Mutating a minibinder against a phage CSD domain-containing protein

The target was a CSD domain-containing protein from an uncultured Caudovirales phage.

Target sequence, possibly a single domain of the protein: MSDLEVYSGEVVWFHVEYGYGFITWQKDGVDQPDMFAHFSDIVLEGFKLLKAGQQVTFSLGTNNEGRPKATDIRIVG

Starting sequence of the 80-residue minibinder: SSIFERLIDAIMAQFEEDIAKAKTLREAREVFLTANAAMEELLDNMKREGASPEAFAKHKRENFRMVMLYSDRYFEIARQ

Folding the sequences together gives this model.
Amino acid sequence: MSDLEVYSGEVVWFHVEYGYGFITWQKDGVDQPDMFAHFSDIVLEGFKLLKAGQQVTFSLGTNNEGRPKATDIRIVG
Amino acid sequence: SSIFERLIDAIMAQFEEDIAKAKTLREAREVFLTANAAMEELLDNMKREGASPEAFAKHKRENFRMVMLYSDRYFEIARQ
């Protein structure tokens, strides 16, 4: 799909101090490489961080170096 | 270099060896989580013991390098 799609995932790990981590996720039921998550991409007012085990939604993006990352990350559970 | 800097080097050396040998996504994640736990425990100890600014800078730099090596290896495995 070439359009922005929203995926569901679970936070594997997040470094609170450094502000990055990984989300495990599937695409069409197929396990994908863990997706990099940075605190600046979290859609949350106030303190932006994730915790292992949190359920999230996100879209796919790339950073300035062309590496895959999660965008518009929202905590669901 | 301080004891903390040498411990960072030891953790990273072990990680680099283990991640290169990982053949599945599950193996790569387990290797990463093990090294990550060691790095986080070391950071907590550095804070408790008052490590130097140089040791903290090294920890931050090497932790990011660990994450990028994991990400690169993960994608290599997924392509196979």

Every gain, loss and tie described here, like every structure, was computed rather than measured.

The first candidate carried the binder mutations L33M and F75Y, and its predicted affinity stood above that of the starting design. On helix 2, Leu33 had grazed the target's Val12, while Met33 grazed its Trp13. On helix 3, Tyr75 lay against target Pro33 and Pro68, just as phenylalanine had. Binder Glu40 lost a hydrogen bond to target Trp13, so the contacts offered no clear reason for the gain. Both mutations entered the working design.

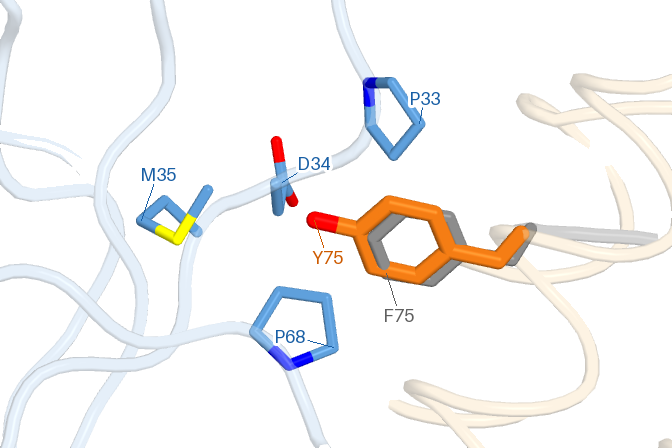
F75Y with the old side chain in gray, the new one in orange, and target Pro33, Asp34, Met35 and Pro68 in blue. Throughout, dashed lines are the polar contacts of just the one model drawn; the discussion ignores those that don't recur across predictions.

For S71H with Y75K, the computed call was far worse. The binder's small Ser71 had sat against target Phe22, and its Tyr75 against the two target prolines. The candidate could not be placed reliably on the target. Histidine may have crowded a tight spot, or charged lysine may have suited the nonpolar prolines poorly.

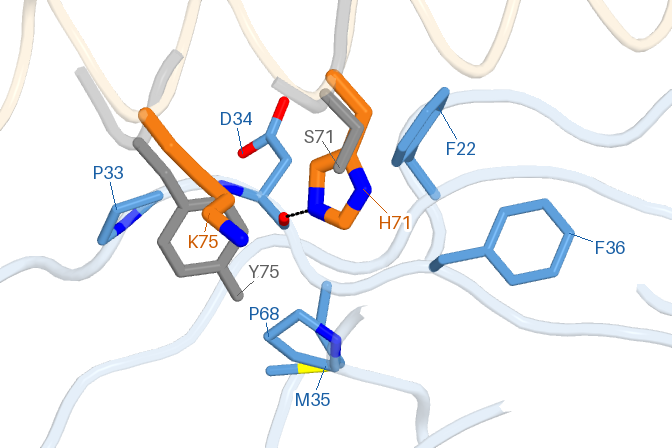
S71H and Y75K, with target residues including Phe22, Pro33 and Pro68.

The way I read the prediction, M68Y was a large loss for binding. Met68, on helix 3, had rested against target Phe36 and Arg67, and with tyrosine no dependable binding arrangement emerged. A rigid ring probably could not fit where the flexible methionine had.

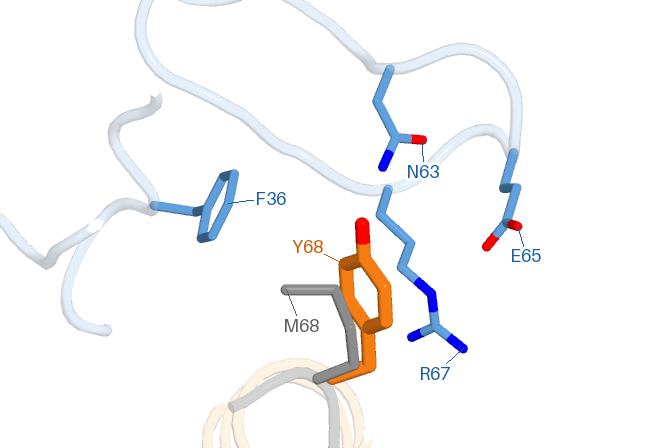
M68Y beside target Phe36, Asn63, Glu65 and Arg67.

For predicted binding to the target, D72L was highly detrimental. Asp72, on helix 3, had formed a salt bridge with target Arg67, and the leucine version had no trustworthy placement. Leucine is similar in shape but has no charge to offer an arginine, which suggested that the pairing mattered.

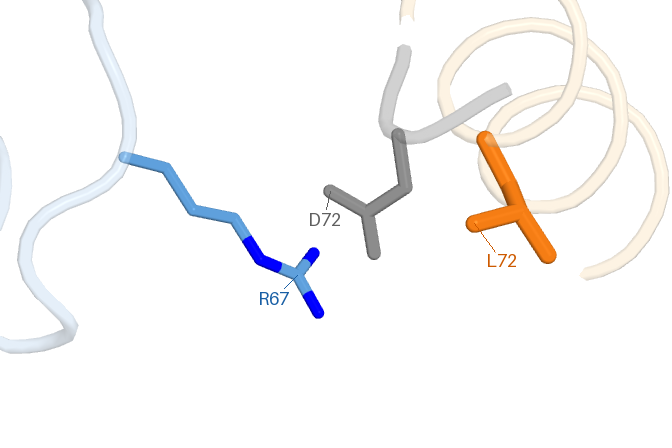
D72L and target Arg67.

For K47H with E76A, the model expected binding to rise. On helix 2, the salt bridge from Lys47 to target Glu17 became a hydrogen bond from the shorter histidine. Position 76, on helix 3, had no lasting target contact before or after. Binder Glu40 also regained its hydrogen bond to target Trp13. Either mutation could have been responsible, and both joined the working design.

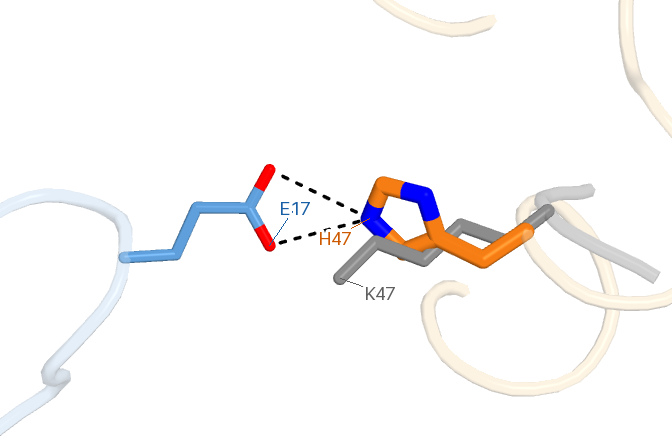
K47H and target Glu17.

Predicted affinity after Y75V and A78I stood below that of the working design. Binder Val75 still touched target Pro33 but no longer reached Pro68, while Ile78, near the end of helix 3, met Pro33 as alanine had. Binder Arg29 picked up contact with target Val12, and binder Asn36 a hydrogen bond to target Trp13, without making up the difference. The cost could have come from either mutation, since both introduced beta-branched side chains, which helices tend to disfavor.

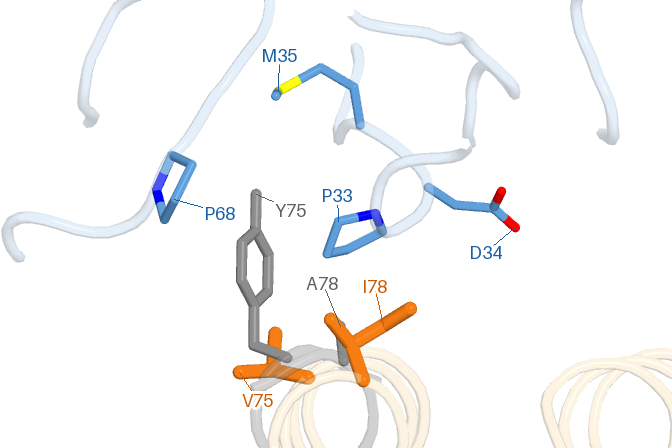
Y75V and A78I with target Pro33, Asp34, Met35 and Pro68.

On N63F, the model's call was worse. Asn63, on helix 3, had leaned on target Tyr18 and hydrogen-bonded to Tyr20. Phenylalanine touched both, plus target Trp13 and His15, but could not keep that bond.

The surroundings shifted too. Binder Met33 settled against Trp13, and binder Glu40 moved its hydrogen bond from Trp13 to His15. Binder Phe32 left target Phe22, and binder Phe64 lost its backbone hydrogen bond to Tyr20. The extra packing apparently did not repay what the ring disturbed.

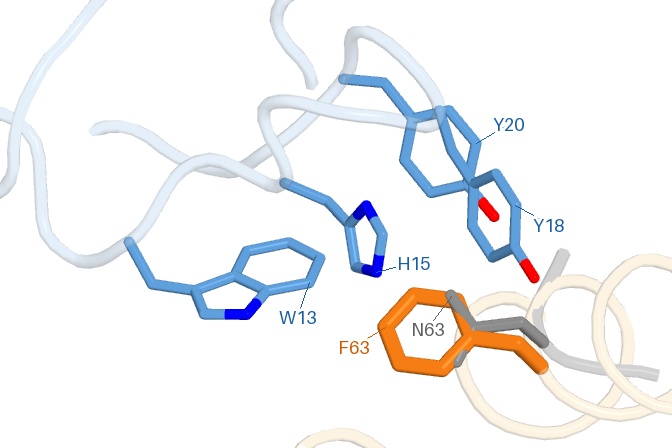
N63F among target Trp13, His15, Tyr18 and Tyr20.

As I read the model, N63W with M68Y was a heavy loss for binding. No reliable complex emerged to show what replaced the contacts of binder Asn63 with the target tyrosines, or of binder Met68 with target Phe36 and Arg67. M68Y had already done this alone, so the result said little about tryptophan.

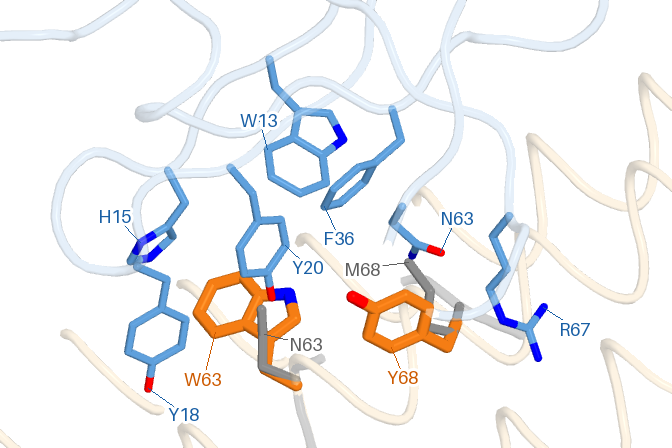
N63W and M68Y, with target residues including Trp13, Tyr18, Tyr20, Phe36 and Arg67.

For modelled binding, the pair K60D and Y75Q was strongly detrimental. Lys60, on helix 3, had lain against target Tyr18 and made a backbone hydrogen bond with it, while binder Tyr75 had covered the target prolines. The new contacts were too uncertain to read. Aspartate may have been too short to cover Tyr18, or glutamine too polar for the prolines.

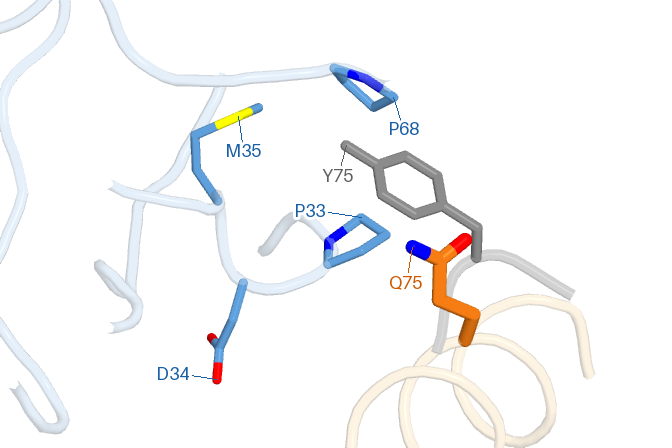
Y75Q with target Pro33, Asp34, Met35 and Pro68.

For E40Q with K60F, the model expected binding to fall sharply, and it found no convincing fit. Glu40, on helix 2, had hydrogen-bonded to target Trp13 and touched His15. Glutamine removed the charge there, while phenylalanine put a stiff ring in place of the lysine beside target Tyr18. Their effects could not be separated.

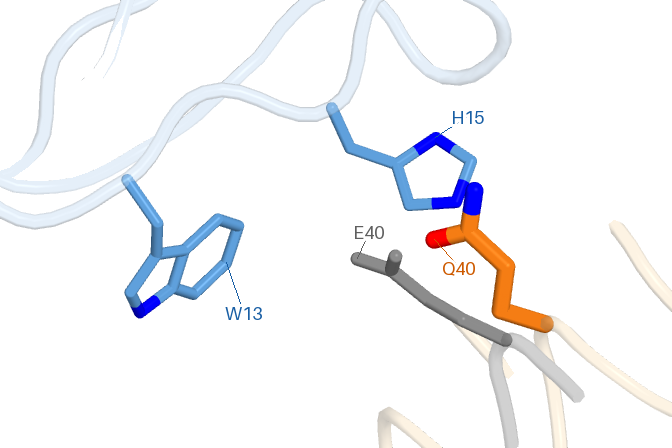
E40Q beside target Trp13 and His15.

Computed affinity after R29G and F64R stood far below that of the working design, and the binder's placement was uncertain. Arg29, on helix 2, had made a salt bridge with target Asp34, and Phe64, on helix 3, had nestled against target Tyr20 and Phe36. Glycine cannot form that bridge and tends to loosen helices, while arginine brought charge to an aromatic patch. Either might have been enough.

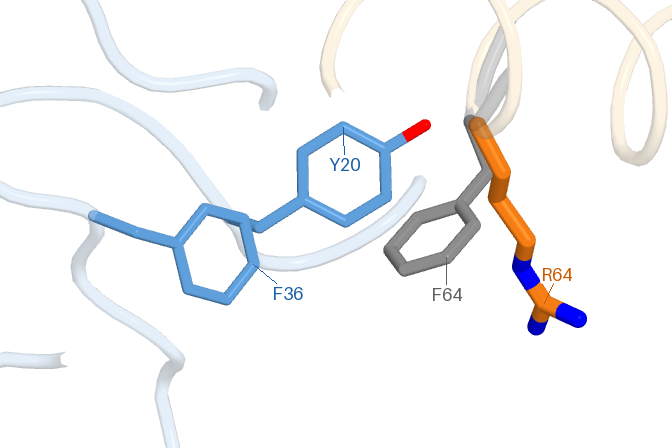
F64R laid onto the earlier design's pose, with target Tyr20 and Phe36.

K60H with A78E drew a computed verdict of worse. Binder His60 kept both the packing and the backbone hydrogen bond with target Tyr18, and binder Glu78 still touched target Pro33. The contacts did not explain the drop, though a charge beside the nonpolar proline may have contributed.

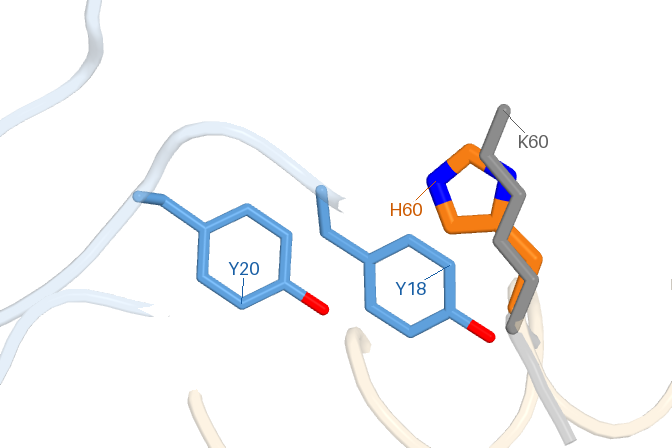
K60H beside target Tyr18 and Tyr20.

Going by the prediction, Y75M was a non-event for binding. Methionine held on to target Pro33 and gave up Pro68, which suggested that neither an aromatic ring nor the Pro68 contact was essential. The working design kept Tyr75.

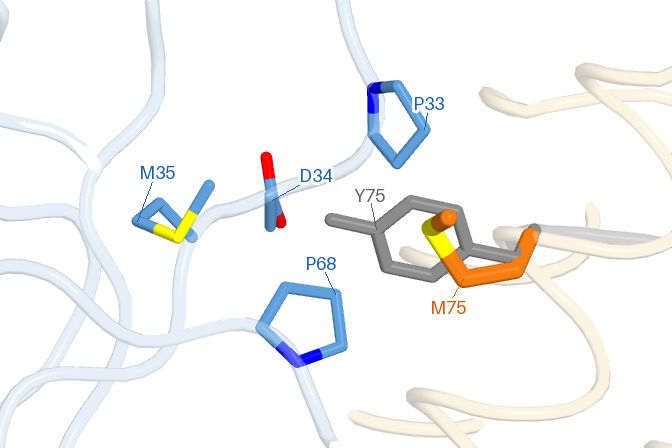
Y75M with target Pro33, Asp34, Met35 and Pro68.

For predicted binding, D72P was detrimental. Proline only brushed target Arg67, so the salt bridge was gone, although binder Arg29 gained a hydrogen bond to target Thr24. Together with D72L, this pointed to a need for the negative charge. The contacts did not reveal why proline, usually a helix breaker, cost less than leucine had.

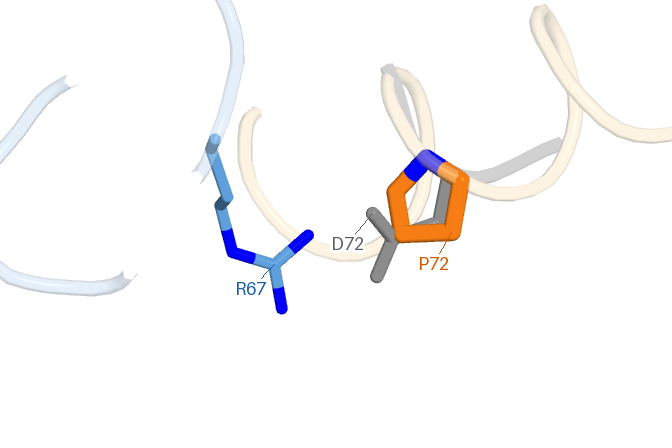
D72P and target Arg67.

For K60R, the model expected binding to hold about steady. Arginine reproduced lysine's packing and backbone hydrogen bond with target Tyr18, plausibly because both side chains are long, flexible and positive. Lys60 stayed in the working design.

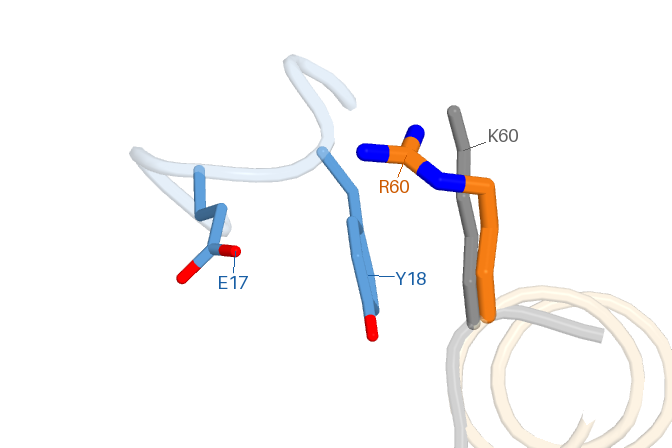
K60R beside target Glu17 and Tyr18.

Modelled affinity after R29E and A78M fell far below that of the working design, with no credible arrangement of the complex. Glutamate reversed the charge that had paired with target Asp34, making repulsion a likely contributor. Methionine also added bulk where binder Ala78 had met target Pro33, so it could have shared the blame.

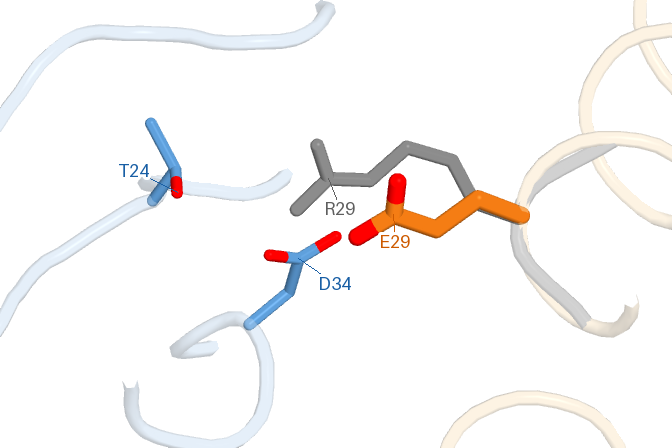
R29E laid onto the earlier design's pose, with target Thr24 and Asp34.

For F64K with Y75F, the predicted call was far worse, and the new contacts could not be trusted. Phenylalanine at binder position 75 had sat against the target prolines in the starting design. Suspicion therefore fell more on lysine replacing the ring beside target Tyr20 and Phe36, although F64K was not tried alone.

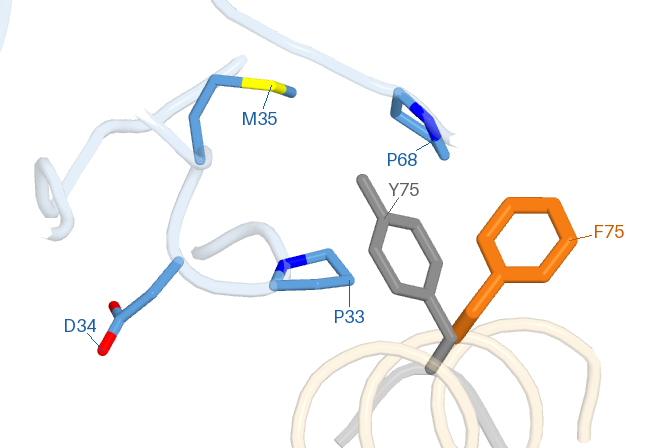
Y75F with target Pro33, Asp34, Met35 and Pro68.

The way I read the prediction, Y74Q was a large gain for binding. Tyr74, on helix 3, had rested on target Pro33 and Asp34. Glutamine kept both contacts and added a hydrogen bond to the Asp34 backbone. Binder Leu25 now reached target Asp31 and Gln32, and binder Arg29 touched target Val12, while binder Met68 left target Phe36. The slimmer amide probably let the binder settle more closely against this target loop. The mutation was kept.

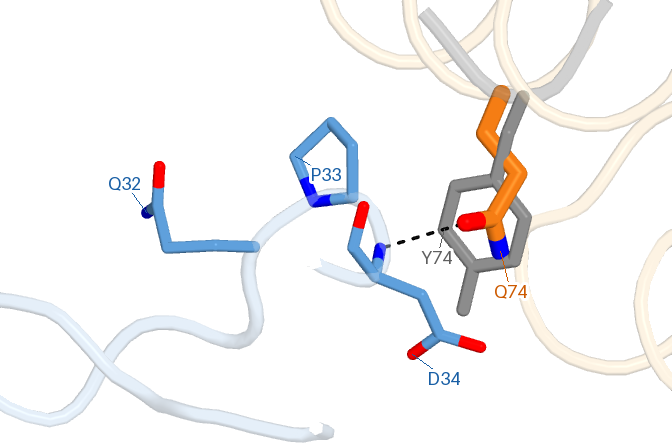
Y74Q with target Gln32, Pro33 and Asp34.

That candidate was the best overall. It carried L33M, K47H, Y74Q, F75Y and E76A, had a confidently modelled interface, and was predicted to bind far better than the starting design.

Final sequence: SSIFERLIDAIMAQFEEDIAKAKTLREAREVFMTANAAMEELLDNMHREGASPEAFAKHKRENFRMVMLYSDRQYAIARQ

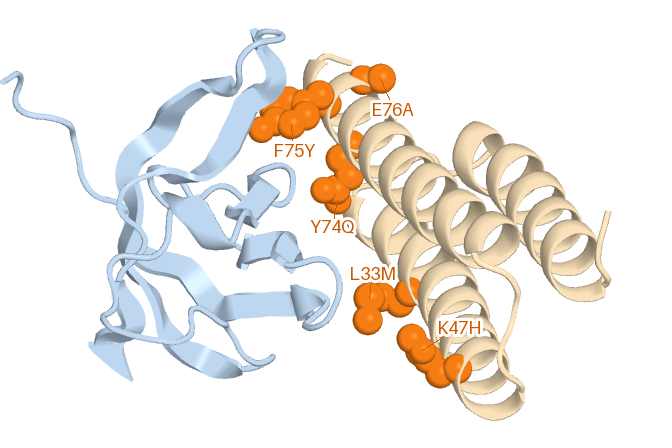
The whole final complex, with the target in pale blue, the binder in pale orange and side chains that differ from the start as orange spheres.

The predictions favored a binder whose helices 2 and 3 covered the target's aromatic residues Trp13, Tyr18, Tyr20, Phe22 and Phe36. Binder Phe32, Phe64 and Val67 supplied nonpolar packing, while binder Glu40, His59 and Asn63 supplied hydrogen bonds. Of these, only Asn63 was mutated alone, and its small amide outdid a larger ring.

Around that center, the predictions favored a flexible methionine at binder position 68 and a negative charge at 72, both facing target Arg67. They strongly favored glutamine at 74, bonded to the backbone of target Asp34. Binder position 75 accepted tyrosine or methionine against target Pro33, and position 60 accepted lysine or arginine against target Tyr18. Paired mutations gave more tentative support to binder Arg29 opposite target Asp34, binder His47 opposite target Glu17, and small side chains at binder positions 71 and 78.

The clearest things to avoid in the binder were bulky rings at 63 and 68 and loss of the acid at 72. Less certainly, the predictions also disfavored a positive charge at 64 and removal of the arginine at 29.